# Working through a nanobody interface on Holotrichia OBP4

The starting design is a nanobody (VHH) that lies against a mostly helical face of the Holotrichia odorant binding protein OBP4 and reaches a neighboring loop.

Target: MTMFLYFLIVNIFLVETTQGAMTNAQIEATQRMIRRTCKSKMKITSDDELDGMLNGKWDNLSPATLCYLHCCVKMIKMVTGDGHVDYDSNVKQINNLPEPKRHPLTDSLNNCKDAGKSLTDKCEIAHEICKCFYFSNPGAYIIP

Starting binder: EVQLVESGGGLVQAGGSLRLSCVASGIIDDSTALAWYRQPPGNERDWVATIYSSSTYYADSVKGRFTVSRDNAKNTLYLQMNSLEPEDTATYYCWDLPRKIWGQGTLVTVSS

Predicted structure:
């Protein structure tokens, strides 16, 4: 069941690439699915820290929230198996988005390609990546 | 309610420099993420730079030319703009990320 949902998310992105960019509605639906899936996987019951991050509060987050971020960036294909930024994969994912989102997120990627590079813990790396993407352009931040 | 007031805009020739200021009516500190955006004539607002604590972030189009900084004692955000190009012509806005408020903007015009 969980692998089927993950496979559907990946297929949605691939289909959108062959038929044009995702719509804003498809992005929002994908974001809701990712949040639900990663909250469940990390056994997170409150949205307080997750919503706090969207309002600029990136310090003093629980370990579960850090691993939630890793779950999100893995599902979006932003990271390699060791949890570091996968530059080429990010370029491909950005190209599936509507044109107004591409330039801002490319700026974020270029700012953040080395975020967390000295770290080895995937959840801590994900925290540094997502924090960097957020502050690079809060209005373009897409991680749920 | 906190208000943000930008100043320092004006007409400048290409290659010139300007320093923009954004004064907050309330307290800003290192935990307050502040950003500069710009809106070219007839276009949407584009992100320019962010400062959060000691970290700074820049759009690719301004890296190496623009510097964001803050003076918390004066509740002021700065944008030093060097090597200005006509494409930098825009109204520049400051943005207080946690409070979600915009300043009213200051116009920068870069002539050839």
């Amino acid at each position: 069941m969980t692998m089927f949902l993950y496979f559907l998310i990946v297929n949605i992105f691939l289909v959108e690439t062959t038929q044009g960019a995702m719509t804003n509605a498809q992005i929002e639906a994908t974001q809701r699915m990712i949040r639900r899936t990663c909250k469940s996987k990390m056994k997170i019951t409150s949205d307080d820290e997750l919503d706090g991050m969207l309002n600029g509060k990136w310090d003093n987050l629980s370990p579960a929230t850090l691993c939630y971020l890793h779950c999100c960036v893995k599902m979006i294909k932003m990271v390699t198996g060791d949890g570091h930024v996968d530059y080429d994969s990010n370029v491909k994912q950005i190209n599936n988005l509507p044109e107004p989102k591409r330039h801002p997120l490319t700026d974020s990627l270029n700012n953040c390609k080395d975020a967390g590079k000295s770290l080895t813990d995937k959840c801590e790396i994900a925290h540094e990546i997502c924090k960097c993407f957020y502050f690079s352009n809060p209005g373009a931040y897409i991680i749920p | 309610e906190v208000q943000l007031v930008e100043s320092g805009g004006g007409l400048v020739q290409a290659g010139g420099s300007l320093r923009l200021s954004c004064v907050a009516s309330g307290i800003i500190d290192d935990s307050t993420a502040l950003a500069w955006y710009r809106q070219p004539p007839g276009n949407e607002r584009d992100w320019v730079a962010t400062i959060y604590s000691s970290s700074t972030y820049y759009a690719d189009s301004v890296k190496g030319r623009f510097t964001v900084s803050r003076d918390n004692a004066k509740n002021t955000l700065y944008l030093q703009m060097n090597s200005l190009e006509p494409e930098d012509t825009a109204t520049y806005y400051c943005w207080d990320l946690p409070r979600k408020i915009w300043g009213q903007g200051t116009l920068v015009t870069v002539s050839s």

Nothing here comes from experiment: the structures and the effects on binding are all computed. Numbering runs sequentially along each chain, so it differs from standard antibody schemes.

The binder's A33 (CDR1), T50, Y52 and Y57 (CDR2), and L97 (CDR3) surround target F135, which sits in a helix. Framework W47 rests on target S136 and N137. Toward the loop, binder Y52 hydrogen bonds to target D59, and binder K100 to target N55. Each mutant is built on and compared with the best design so far, called the parent.

## 1. Y52H/L97F

Y52H/L97F is predicted to bind far better than the starting design. In CDR2, Y52 had a hydrogen bond to target D59 and touched F135. The smaller H52 packs against target W58, D59 and F135 and hydrogen bonds to K131. In CDR3, F97 trades leucine's contact with target P138 for Y134 while staying on F135.

Binder Y37 gains a hydrogen bond to the target's F135 backbone as T50 loses one. A compact polar ring and an added aromatic face plausibly suit this aromatic patch, though their contributions cannot be separated. This mutant becomes the parent.

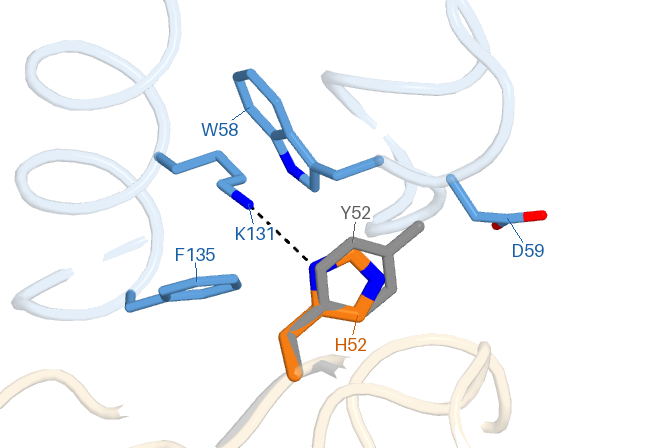
Y52H near target W58, D59, K131 and F135, with the old binder overlaid on the new pose, the old side chain gray, the new one orange and target residues blue. These views use one predicted model apiece and draw its polar contacts as dashes; the text follows the consensus of the predictions, so the two can differ.

## 2. H52I/Y58H

Predicted affinity is much lower for H52I/Y58H, and no reliable pose emerges. Isoleucine has neither the flat ring of H52 nor a way to hydrogen bond to target K131. Binder Y58, also in CDR2, only grazes target N111 in the parent, so position 52 is the likelier cause. The parent stays.

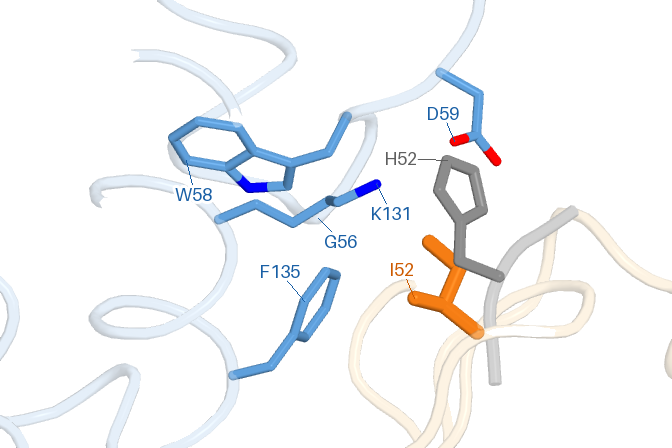
H52I beside target W58, D59, K131 and F135.

## 3. F97V/K100F

The CDR3 pair F97V/K100F is predicted to be very harmful, leaving the binder without a convincing placement. Valine is probably too short to cover target Y134 and F135 as F97 does. Phenylalanine at 100 cannot make lysine's side-chain hydrogen bond to target N55. Either loss could matter, and neither mutation is kept.

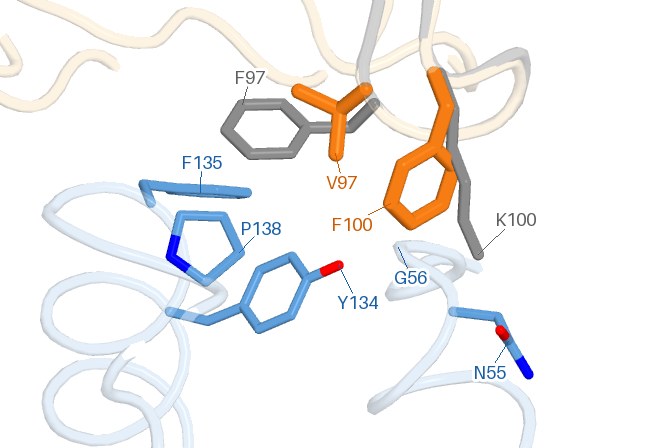
F97V/K100F overlaid on the parent's pose, near target N55, Y134 and F135.

## 4. T50F/Y58H

With T50F/Y58H, the binder is predicted to bind much worse. T50 touches target F135, whereas F50 also reaches K131 and C132. H58 remains barely in contact with target N111.

Binder S55 gains hydrogen bonds to target E128 and K131, but Y57 loses its bond to K131, Y37 loses its bond to the F135 backbone, and W47 comes off F135. The large ring may crowd out its neighbors, so that broader contact at one position costs more elsewhere. The parent is retained.

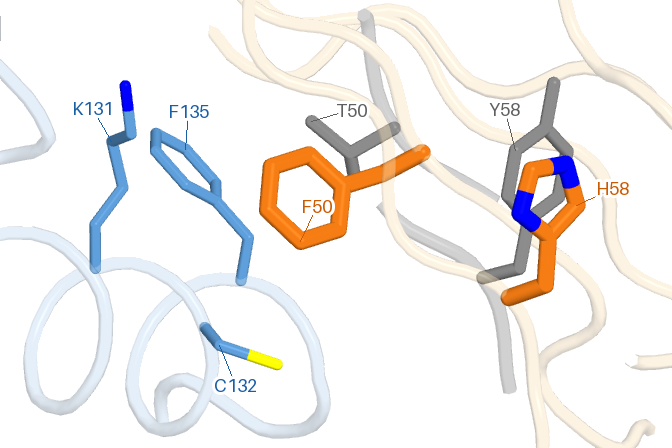
T50F/Y58H with target K131, C132 and F135.

## 5. Y57G/Y58R

Y57G/Y58R is predicted to be strongly deleterious, and its binding mode is uncertain. In the parent, binder Y57 packs on target E128, C132 and F135 while hydrogen bonding to E128 and K131. Glycine removes that whole side chain and loosens the CDR2 backbone. This looks more costly than putting arginine at the peripheral position 58. Both mutations are dropped.

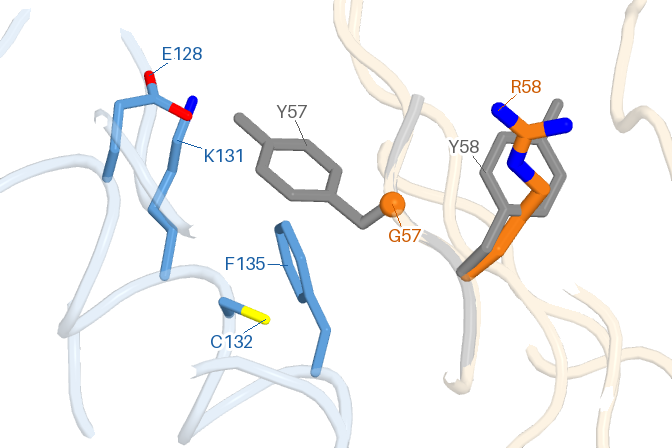
Y57G/Y58R overlaid on the parent's pose, beside target E128, K131, C132 and F135.

## 6. A59L/F97M

For A59L/F97M, predicted affinity is far lower, with no dependable pose. Methionine is hydrophobic, but it lacks the rigid face that F97 presents to target Y134 and F135. Binder A59 in CDR2 only brushes target N111, so its contacts say little about the effect of leucine. The parent is unchanged.

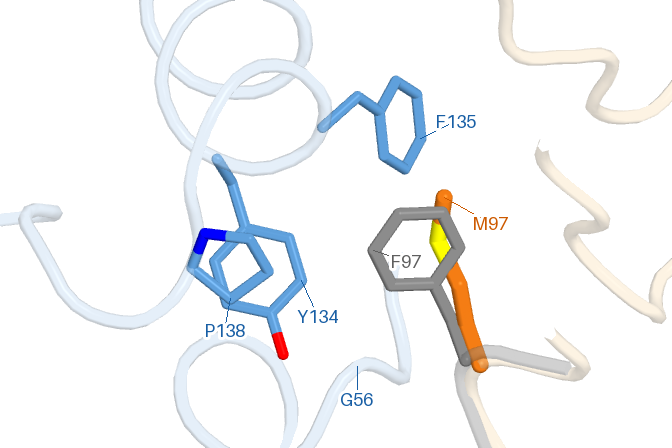
F97M overlaid on the parent's pose, near target Y134, F135 and P138.

## 7. T50R/Y57L

T50R/Y57L is predicted to bind much worse, and the complex cannot be modelled with confidence. Arginine puts a long, charged side chain where T50 meets target F135, not far from the target's positive K131. Leucine at 57 keeps some hydrophobic bulk but cannot hydrogen bond to target E128 or K131. Both are plausible liabilities, and neither carries forward.

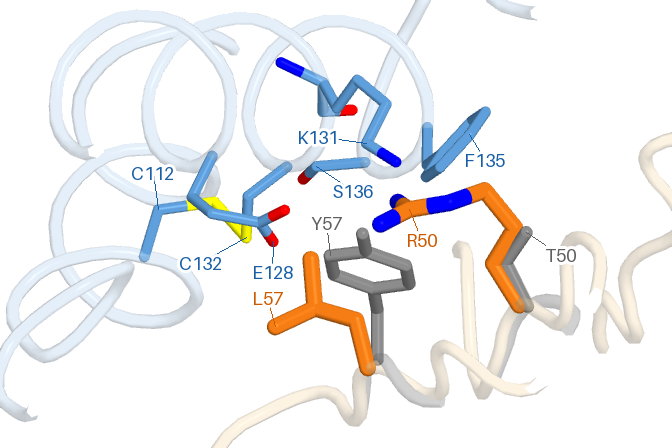
T50R/Y57L overlaid on the parent's pose, with target E128, K131, C132 and F135.

## 8. Y57A/K100T

Combining Y57A with K100T is predicted to be highly harmful and gives no trustworthy pose. Alanine lacks the ring and hydroxyl that binder Y57 uses along the target helix from E128 to F135. Threonine is polar, but may be too short to reach target N55 as K100 does. The parent stands.

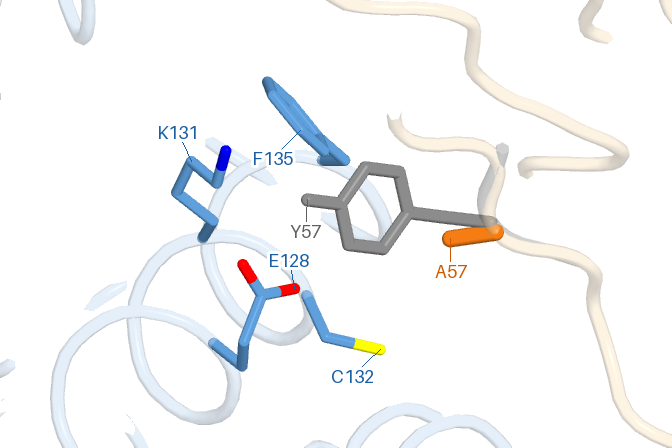
Y57A overlaid on the parent's pose, next to target E128, K131, C132 and F135.

## 9. F97Y/P98I

F97Y/P98I is predicted to be strongly beneficial. Y97 keeps phenylalanine's packing on target Y134 and F135, adds P138, and hydrogen bonds to the F135 backbone. Next door in CDR3, P98 only skimmed target N55 and G56, whereas I98 packs against G56 and K57.

Binder H52 and Y57 now pack on target K131, and K100 shifts its hydrogen bond to the backbone of N55. The likely advantage is a hydroxyl added without sacrificing the ring, together with better coverage of the target loop, though neither mutation is tested alone. This is the new parent.

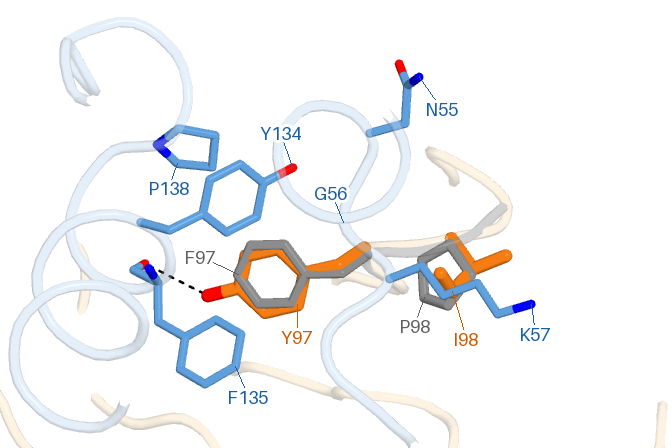
F97Y/P98I against target G56, K57, Y134, F135 and P138.

## 10. Y97K/I98K

Predicted affinity is sharply lower with Y97K/I98K, which has no well-defined pose. Lysine at 97 takes the aromatic face away from target Y134, F135 and P138. At 98, it puts a positive charge where isoleucine packed on the target's K57, so repulsion may contribute. The parent keeps Y97 and I98.

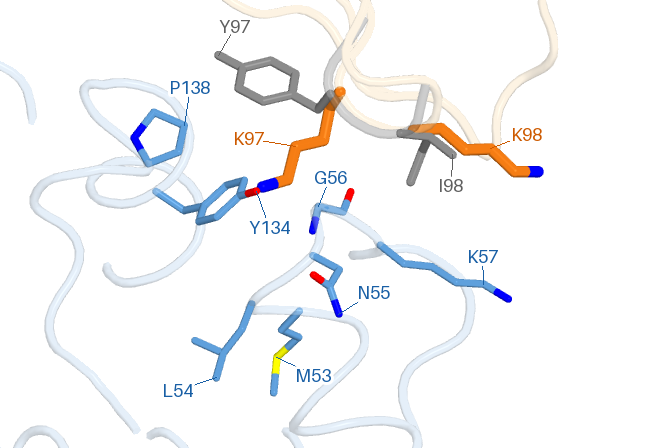
Y97K/I98K overlaid on the parent's pose, near target G56, K57, Y134 and P138.

## 11. Y57S/K100R

Y57S/K100R is predicted to bind far worse, with its placement unresolved. Serine retains a hydroxyl, but probably cannot carry it out to target E128 and K131 or replace the ring's packing. Arginine preserves the charge of K100 and could in principle still bond to the target's N55 backbone, which makes position 57 the stronger suspect. Neither mutation is adopted.

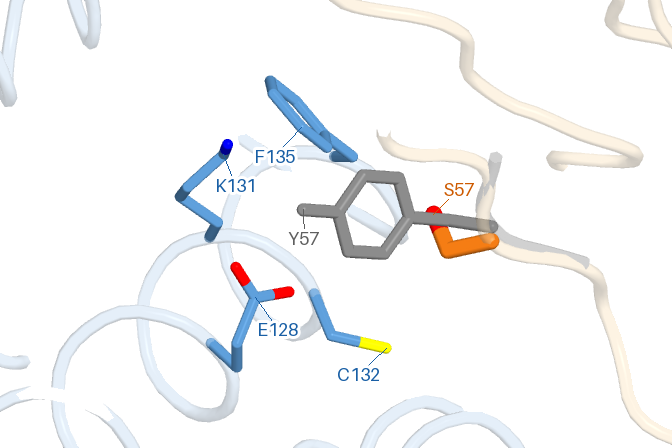
Y57S overlaid on the parent's pose, beside target E128, K131, C132 and F135.

## 12. Y97G/I98A

The pair Y97G/I98A is predicted to be severely deleterious. In place of the parent's packing, G97 makes only glancing contact with target L54, N55 and Y134, and A98 with N55.

The binder also shifts. Its Y37 leaves the target's F135 backbone to bond with N137 and the G139 backbone, and its S31 comes off target D59. This suggests that the larger CDR3 side chains help hold the whole binder in position. The parent remains in place.

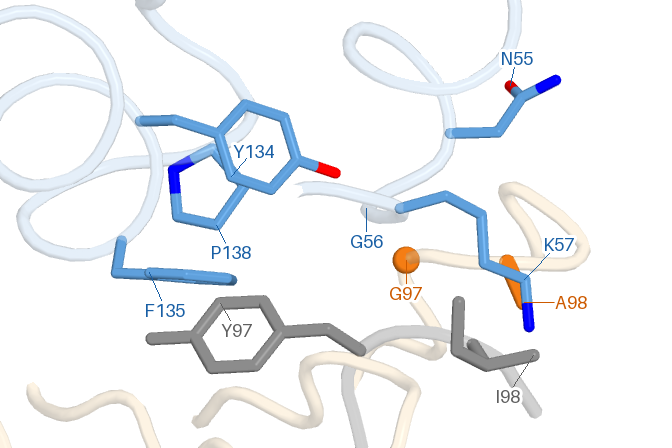
Y97G/I98A with target N55, G56, K57, Y134 and F135.

## 13. T50M/H52M

T50M/H52M has a much lower predicted affinity and no credible pose. M50 adds length in what may be a tight space beside target F135. M52 gives up the ring that packed among target W58, D59, K131 and F135, and is a poor substitute for histidine as a hydrogen bond partner to K131. Both are discarded.

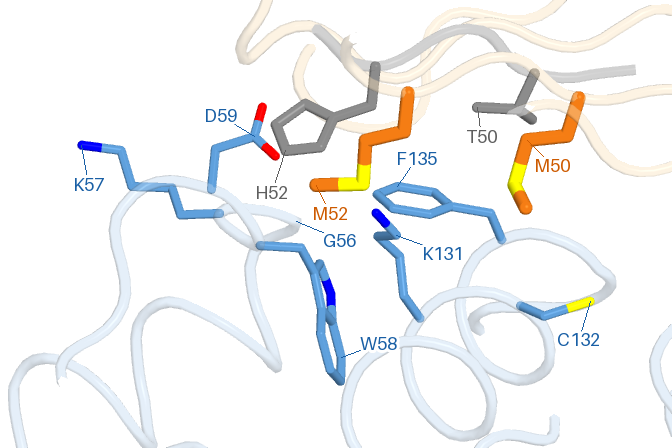
T50M/H52M near target W58, D59, K131 and F135.

## 14. Y97P/I98E

Y97P/I98E is predicted to be very harmful. P97 keeps contact with target P138 but loses Y134, F135 and the backbone hydrogen bond. E98 packs on target N55 and forms a salt bridge with K57.

The pose shifts, with binder Y37 and S31 losing the same contacts as in mutant 12. A well-matched charge pair apparently cannot make up for the lost packing and displacement. The parent is kept.

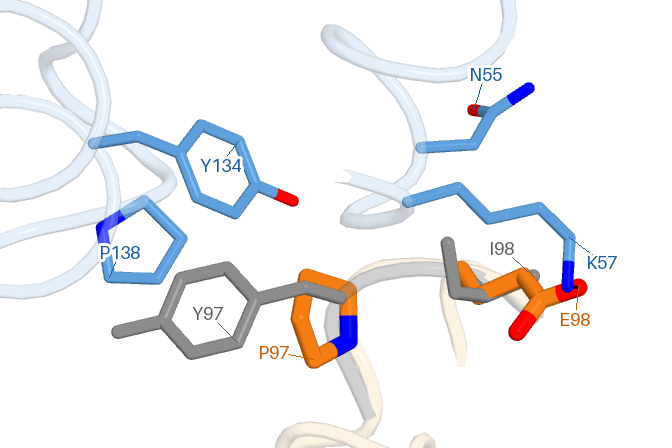
Y97P/I98E near target N55, K57, Y134 and P138, with the old binder overlaid on the new pose.

## 15. S31Y/T50L

S31Y/T50L is predicted to bind far worse, and no clear pose is found. In CDR1, the small S31 sits against target D59, where tyrosine may not fit. Leucine at 50 again adds bulk beside target F135. Crowding is a reasonable guess at either site, and the parent stays.

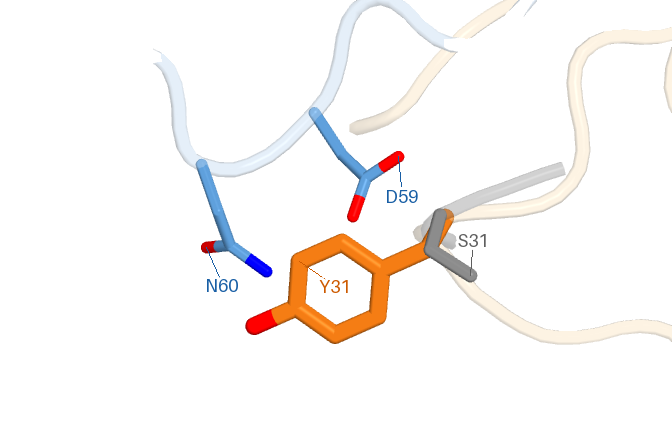
S31Y overlaid on the parent's pose, beside target D59 and N60.

## The resulting design

The best design is mutant 9, which differs from the start by Y52H/L97Y/P98I. It is predicted to bind far better than the starting nanobody, and its interface is modelled with confidence.

Final binder: EVQLVESGGGLVQAGGSLRLSCVASGIIDDSTALAWYRQPPGNERDWVATIHSSSTYYADSVKGRFTVSRDNAKNTLYLQMNSLEPEDTATYYCWDYIRKIWGQGTLVTVSS

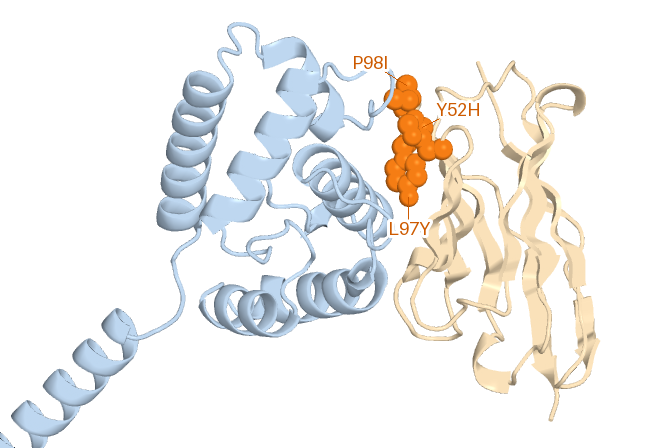
The whole final complex, with the target pale blue, the binder pale orange and the side chains that differ from the start as orange spheres.

## What OBP4 wants from a binder

The predictions favor enclosing target F135 with rings that can also hydrogen bond. On the binder, that means histidine at 52 for target W58, D59 and K131, tyrosine at 57 for target E128, K131 and C132, and tyrosine at 97 for target Y134 and P138. Framework Y37 and W47 join Y97 in bonding to the target's F135 backbone.

Around this core, the favored binder has a small threonine at 50, a hydrophobic isoleucine at 98 against target G56 and K57, and lysine at 100 reaching the N55 backbone. Framework D60 forms a salt bridge with target K113.

The predictions argue against adding bulk at binder position 50, removing the rings at 52, 57 or 97, or trading CDR3 packing for charge. Because every mutant changes two residues, these preferences are inferred from recurring patterns, and no single position is isolated.